The target is MlaB, the anti-anti-sigma factor of the ABC phospholipid uptake (salvage) system from Shewanellaceae.

Target sequence: MASFNEHANQCNLSGRLSATEVKSLWSQRTQILSSDIQQLNLSRLEFADSAGVAFLLELLAIQRTLNPNFKLVAPAAQLEKLIALYDLEKFFESKGDA

Starting antibody Fv, numbered sequentially along each chain: VH: QVQLQESGPGLVKPSETLSLTCTVSGGSMNDKLYAWGWIRQPPGKGLEWIGSISYRGSTSYNPSLKSRVTISVDTSKNQFSLKMNSMTAADTAVYYCARVNGRVKDYSLVLVPNLIAYWGQGTLVTVSS VL: QSALTQPPSVSGAPGQRVAISCTGSSAYISPDNPVHWYQQLPRTAPKLLIYGNSRRPSGVPDRFSGSQSGTSASLVITGLQPEDEADYFCQSTDKNTDAVVFGTGTKVTVL

Predicted complex (target, then binder):
Amino acid sequence: MASFNEHANQCNLSGRLSATEVKSLWSQRTQILSSDIQQLNLSRLEFADSAGVAFLLELLAIQRTLNPNFKLVAPAAQLEKLIALYDLEKFFESKGDA
Amino acid sequence: QVQLQESGPGLVKPSETLSLTCTVSGGSMNDKLYAWGWIRQPPGKGLEWIGSISYRGSTSYNPSLKSRVTISVDTSKNQFSLKMNSMTAADTAVYYCARVNGRVKDYSLVLVPNLIAYWGQGTLVTVSS
Amino acid sequence: QSALTQPPSVSGAPGQRVAISCTGSSAYISPDNPVHWYQQLPRTAPKLLIYGNSRRPSGVPDRFSGSQSGTSASLVITGLQPEDEADYFCQSTDKNTDAVVFGTGTKVTVL
């Protein structure tokens, strides 16, 4: 399952984000992140498939409507492989960027 | 922040081609999440979508206008443009340029136009002899 | 006919509640196809007022709210103020053509 944990202007996403989780979350996608969240940290997301990646892009699009600096940060190794496969690296930032 | 400014003639003769340019400032046009669009509004009437172009040149047009419309982008100048052929009096309107936010279509990696958070001021184009 | 239909006008006294409907087919409005709302003050560009059915951008008062059910969406203004007198447009994306579509527009008059 996927878990979203907000603290201040950050949210940590943990668990799994597959087609199963995405189907259950999709209709509420505009309400998952509080409007003031500036980063979604992906370091604890253990698994995503193509539907999971699509959902992350959708959250990015929603949040950037008025938060132009919103970032998807720190993808774990499994997600990094999908990001590279789909040529989506420019939408994600490593944790080491300062 | 991102700002958009329309430029071009305010008067066009019937049967001629409208050419408008939108200059983008305060941001890059290279973001895959956004497209660059045109909307018009005849005086006293509603809003009509014309179309949009992505940073890579992929276009999406209003089907009813598609035969007359070309939208193009020049990212090196931070500009995009509208050409509309065969203008008539019915095309008299305020023309807005816009940054169009995309969204994901149907759990896929395909992005489609979604909403418009940033609009230009609009420019009135009158079609008259 | 128009893809998204709105009443041509609604009116209310200051402090009252008004609601604006936006109706279409499932190609335009569904749980997976959100509706956005724009406010247009006289002689100005439209401004995003509500997006994703119900989210308010920063700076939009909480007396504006939105909802979606079935193939309909609604914008509600509570505590109506004189500055709310404007045109309001709903908007979605046609699932078949991917074109943006705007509603027919509603003029709100404050009495």

All structures and binding outcomes here are computed, not measured.

## Design 1

Put simply, heavy-chain K32I/Y34E with light-chain P57L is predicted to make the antibody stick much more tightly. In CDR-H1, I32 rests against target F91 as the lysine did, probably a better match for an aromatic ring, while E34, like the tyrosine, only grazes target R64. Light-chain L57 lies more loosely against target L66 than the proline.

Elsewhere, heavy-chain D31 now meets target F91, and hydrogen bonds form from heavy-chain N101 to target T65 and from light-chain Y51 to the target I62 backbone. The gain may lie in this broader settling. All three mutations carry forward.

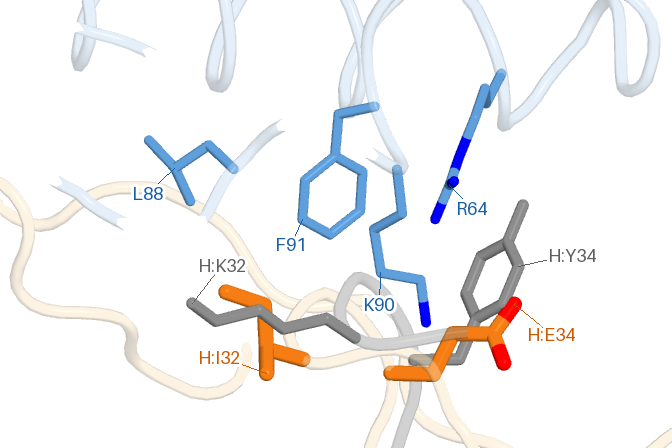
Heavy-chain K32I/Y34E near target R64 and F91, with old side chains gray, new ones orange and target residues blue. Here and below, any dashes link polar atoms that lie close in one sampled model; some don't hold up in repeat predictions, and the text doesn't count them.

## Design 2

Heavy-chain E34Y/N114D/L115N has essentially no effect on predicted binding. The restored tyrosine leans on target R64, position 114 still has no stable partner, and N115 gives up most of the leucine's contact with target T65. Light-chain G52 loses its backbone hydrogen bond to target T30. Gains and losses may cancel, and nothing is kept.

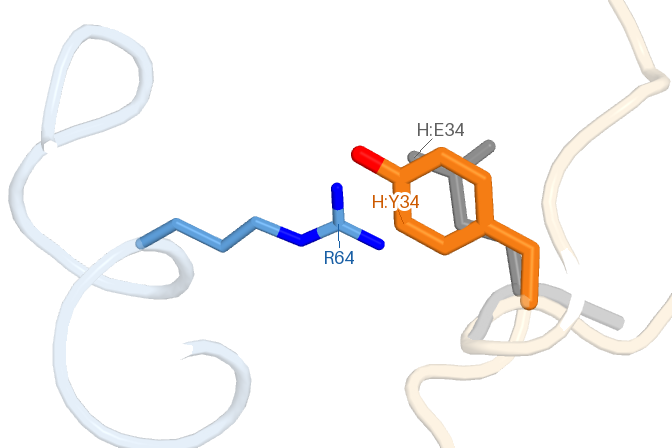
Heavy-chain E34Y beside target R64.

## Design 3

After heavy-chain R103F/D106I with light-chain S58F, the predicted affinity is far lower than for the best design so far. In CDR-H3, R103 sat unfavorably near the like charge of target R29, and D106 skimmed target W26; light-chain S58 skimmed target L66. The variant cannot be placed reliably, and those marginal contacts do not explain why.

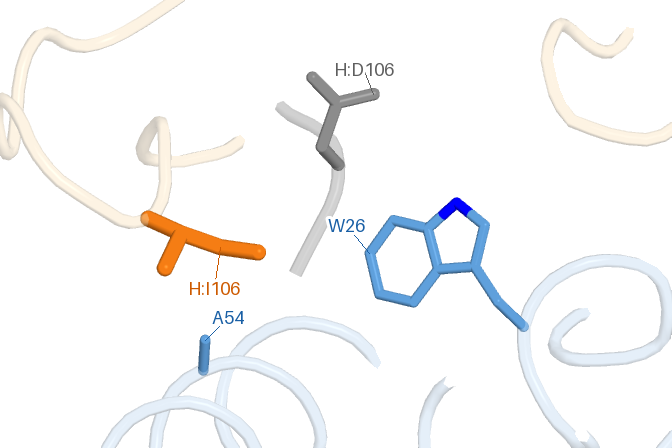
Heavy-chain D106I laid onto the earlier pose, near target W26 and A54.

## Design 4

Heavy-chain S108G with light-chain G52E yields a much looser predicted binder, with no dependable pose. S108 only brushed target A54, but the backbone of G52, in CDR-L2, hydrogen-bonded to target T30. Glutamate may not fit so close to the target, or the new glycine may loosen CDR-H3.

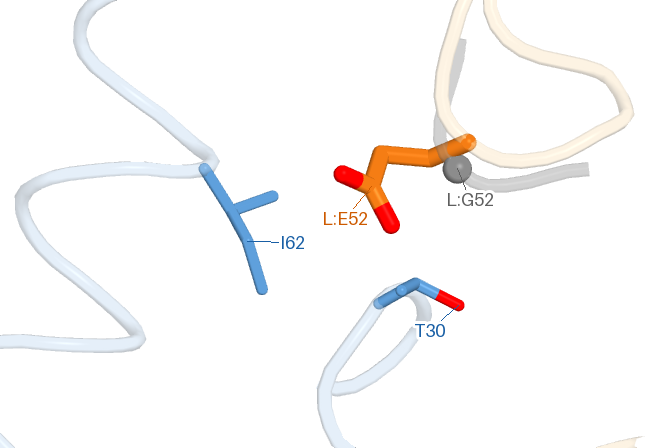
Light-chain G52E near target T30 and I62.

## Design 5

The variant with heavy-chain L115N and light-chain P34D/K95D is predicted to bind more avidly than the best design so far. In CDR-L1, P34 lay against target T30, whereas D34 forms a salt bridge with target R29. Heavy-chain R103 no longer crowds that arginine, and the light-chain P31 backbone hydrogen-bonds to it. Heavy-chain N30 adds a hydrogen bond to target K90, although heavy-chain V104 leaves target L57.

Position 95 has no lasting contact either way, and N115 again loosens the contact with target T65. Better charge pairing around R29 is therefore the plausible explanation, though it is not isolated. All three mutations are kept.

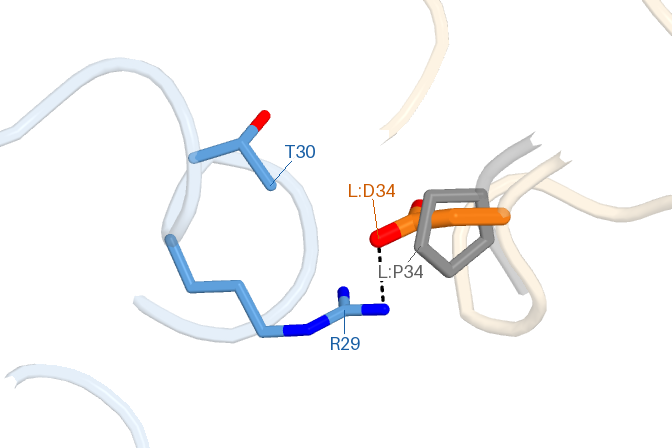
Light-chain P34D beside target R29 and T30.

## Design 6

Modelled with the target, the heavy-chain N101D/L111F variant seems no different from the best design so far. D101 preserves the asparagine's hydrogen bond to target T65. F111 reaches target L57, where the leucine had no steady contact, but heavy-chain L33 loses target L60, perhaps offsetting that. Neither mutation is retained.

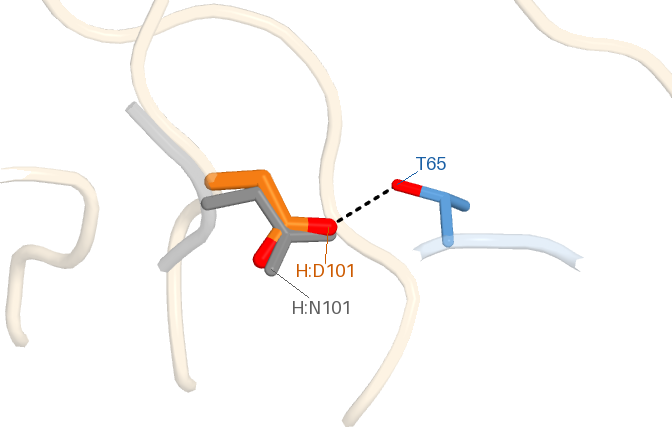
Heavy-chain N101D beside target T65.

## Design 7

Put simply, heavy-chain R103N with light-chain P31E/N33D is expected to make the antibody stick far less tightly. N103 hydrogen-bonds to target E58, which the arginine only brushed. However, E31 trades the proline's backbone hydrogen bond to target R29 for contact with target S27, D33 drifts off R29, and heavy-chain L109 loses target V53. Acids near R29 apparently need the right position to help.

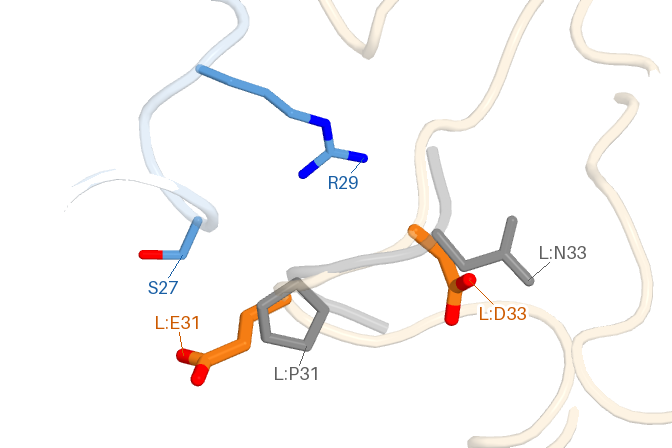
Light-chain P31E/N33D near target S27 and R29.

## Design 8

Heavy-chain Y107F/L109I/A117L leaves predicted binding about unchanged. F107 covers target V22, K23 and W26 as the tyrosine did, suggesting that the hydroxyl is dispensable. I109 keeps the leucine's contacts with target V53, A54 and Y86, and L117 gains only a glancing touch on target T65. The best design so far stands.

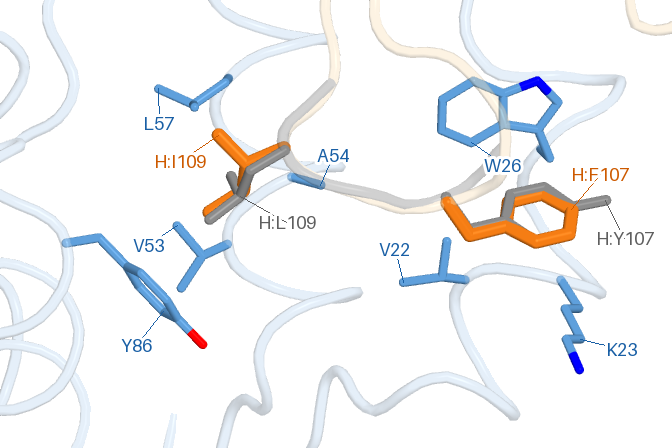
Heavy-chain Y107F/L109I against target V22, K23, W26, V53, A54 and Y86.

## Design 9

After heavy-chain Y107V with light-chain D32I/R56A, the computed affinity is far lower, and no trustworthy pose emerges. Y107 and D32 both lay against target W26, and the D32 backbone also bonded to target R29, while R56 only grazed target L66. Altering both of these W26 partners at once may be too much.

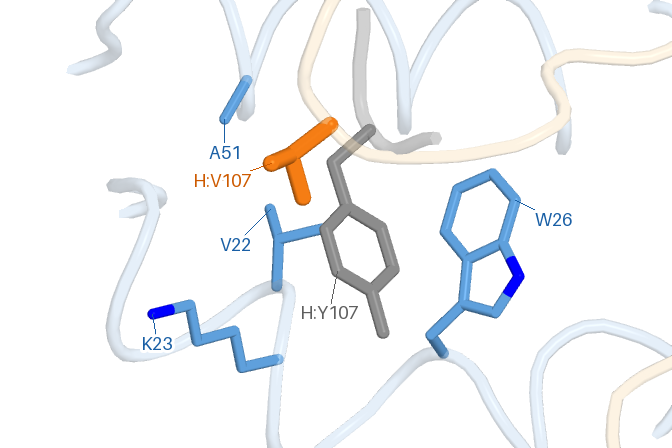
Heavy-chain Y107V near target V22, K23, W26 and A51.

## Design 10

Heavy-chain I32T/Y107N/S108P yields a far looser predicted binder whose placement is uncertain. Small polar side chains replace the isoleucine on target F91 and the tyrosine on target V22, K23 and W26, probably covering these greasy surfaces poorly. Proline at 108, near target A54, could also distort CDR-H3.

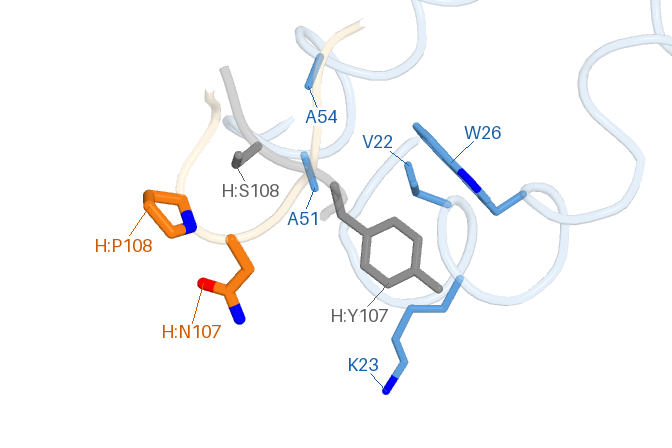
Heavy-chain Y107N/S108P laid onto the earlier pose, near target V22, K23, W26 and A54.

## Design 11

The variant with heavy-chain Y107V/S108N and light-chain S54A is predicted to bind about as well as the best design so far. V107 lets go of target V22 and K23 but keeps W26 and reaches A51. N108 loses the serine's faint contact with target A54, and light-chain position 54 stays uninvolved.

Heavy-chain V104 regains target L57, while several contacts lapse, including a salt bridge that heavy-chain E34 makes with target R64 in the best design so far. Nothing is kept, but valine can evidently serve at 107, which points suspicion in design 9 toward the light-chain mutations.

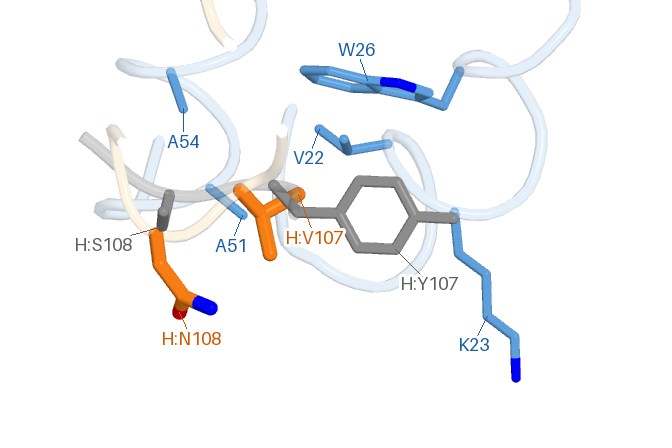
Heavy-chain Y107V/S108N near target V22, K23, W26, A51 and A54.

## Design 12

In the modelled complex, the heavy-chain N101D/G102L variant appears to be a weaker binder. D101 still hydrogen-bonds to target T65, and L102, like the glycine, only skims target A61. Heavy-chain L109 loses target V53, but the contacts otherwise offer little explanation.

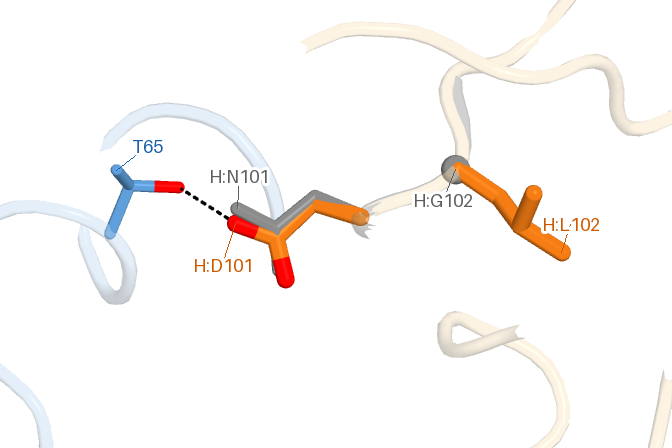
Heavy-chain N101D/G102L near target T65.

## Design 13

Put simply, heavy-chain D31Y/L33Y/V104L is expected to make the antibody stick much less tightly. Y31 keeps target F91 but forfeits the aspartate's salt bridge to target R64. Y33 moves from target L60, R64 and F91 to L57 and A61, and L104 holds target A54 and E58 but loses W26.

The whole pose shifts, breaking the bonds from heavy-chain N30, E34 and N101 to target K90, R64 and T65, respectively. The larger side chains probably cannot fit the original arrangement.

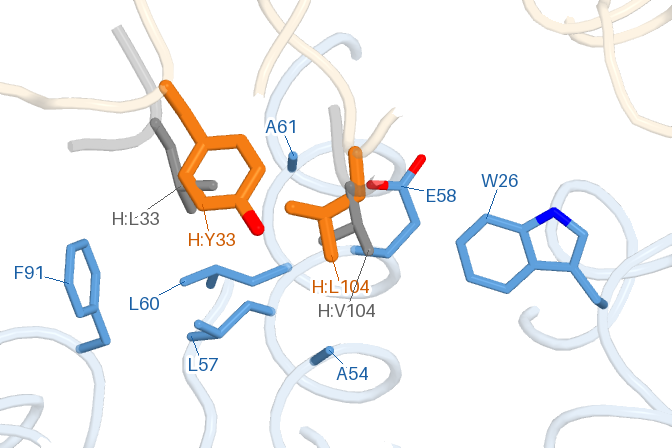
Heavy-chain L33Y/V104L among target W26, A54, L57, E58, L60, A61 and F91.

## Design 14

Heavy-chain G102L/L111F improves predicted binding. L102 still only skims target A61, while F111 again supplies the contact with target L57 that the leucine lacked. Heavy-chain L33 joins it there, and light-chain L57 settles onto target T65, although heavy-chain L109 loses target V53.

Fuller burial of target L57 may explain the gain. Yet neither mutation helped when paired with N101D, so either they work together or that aspartate masked a benefit. Both carry forward.

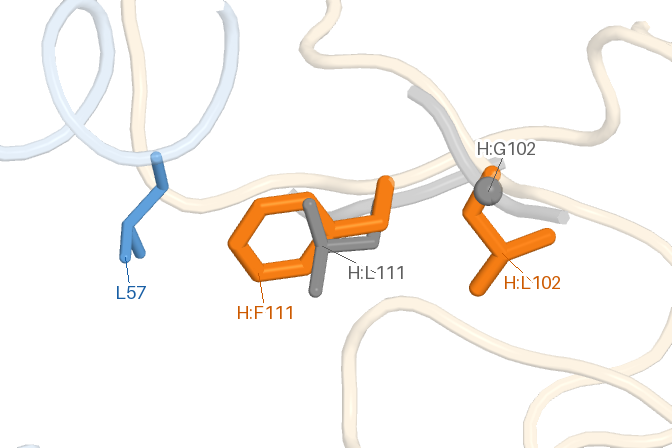
Heavy-chain G102L/L111F near target L57.

## Design 15

After heavy-chain D31E/R56W with light-chain R55Y, the predicted affinity is far lower, and the model finds no convincing pose. Light-chain R55 hydrogen-bonded to target Q63 and the backbone of target T30 and L33, while lying against T30 and I62. Tyrosine is unlikely to reproduce that network. The longer E31 may also misplace the salt bridge to target R64; heavy-chain R56 had no steady partner.

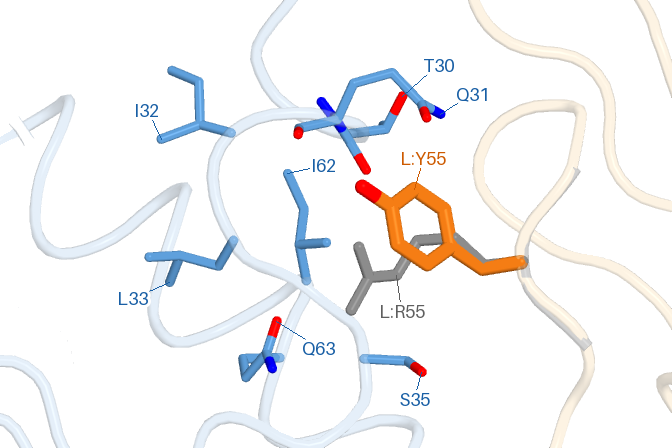
Light-chain R55Y laid onto the earlier pose, near target T30, L33, I62 and Q63.

## Design 16

Heavy-chain D31M/L33E/E34Y yields a much looser computed binder, again without a reliable pose. It removes both acids that paired with target R64 and puts a charge where leucine nestled against target L57, L60 and R64. Either change could be costly.

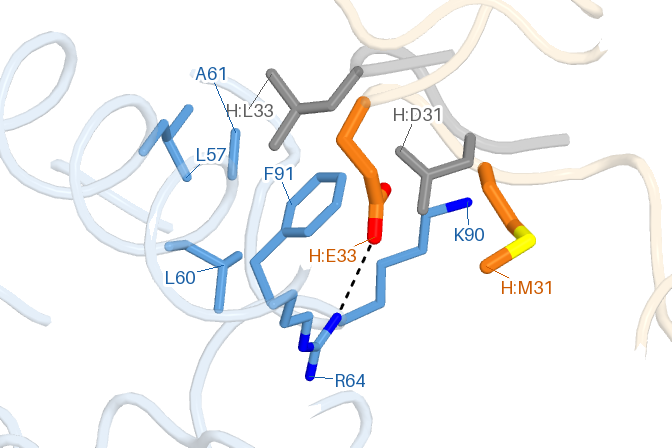
Heavy-chain D31M/L33E near target L57, L60, R64 and F91.

## What the target asks of a binder

Design 14 is the best overall, with a confidently modelled interface and far stronger predicted binding than the start. It carries heavy-chain K32I/Y34E/G102L/L111F/L115N and light-chain P34D/P57L/K95D.

Final sequence: VH: QVQLQESGPGLVKPSETLSLTCTVSGGSMNDILEAWGWIRQPPGKGLEWIGSISYRGSTSYNPSLKSRVTISVDTSKNQFSLKMNSMTAADTAVYYCARVNLRVKDYSLVFVPNNIAYWGQGTLVTVSS VL: QSALTQPPSVSGAPGQRVAISCTGSSAYISPDNDVHWYQQLPRTAPKLLIYGNSRRLSGVPDRFSGSQSGTSASLVITGLQPEDEADYFCQSTDDNTDAVVFGTGTKVTVL

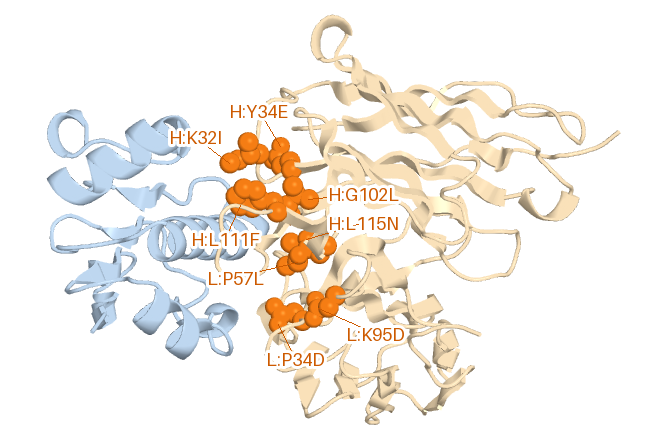
The final complex, with the target pale blue, the antibody pale orange and side chains that differ from the start as orange spheres.

The predictions favor nonpolar cover for the target's helices: heavy-chain I32 on target F91, heavy-chain L33 and F111 around target L57, and heavy-chain V104 and Y107 on target W26. Phenylalanine or valine can serve at 107, and leucine or isoleucine at heavy-chain 109, against target A54 and Y86.

Around that core, they favor well-placed acids, with light-chain D34 facing target R29 and heavy-chain D31 and E34 facing target R64. Hydrogen bonds from heavy-chain N30 and N101 and light-chain D32, Y51 and R55 complete the interface.

Although the mutations came in groups, the models argue against enlarging heavy-chain 33 and 104 together, putting polar groups on the hydrophobic patches, adding acids indiscriminately to CDR-L1, or replacing light-chain G52 or R55.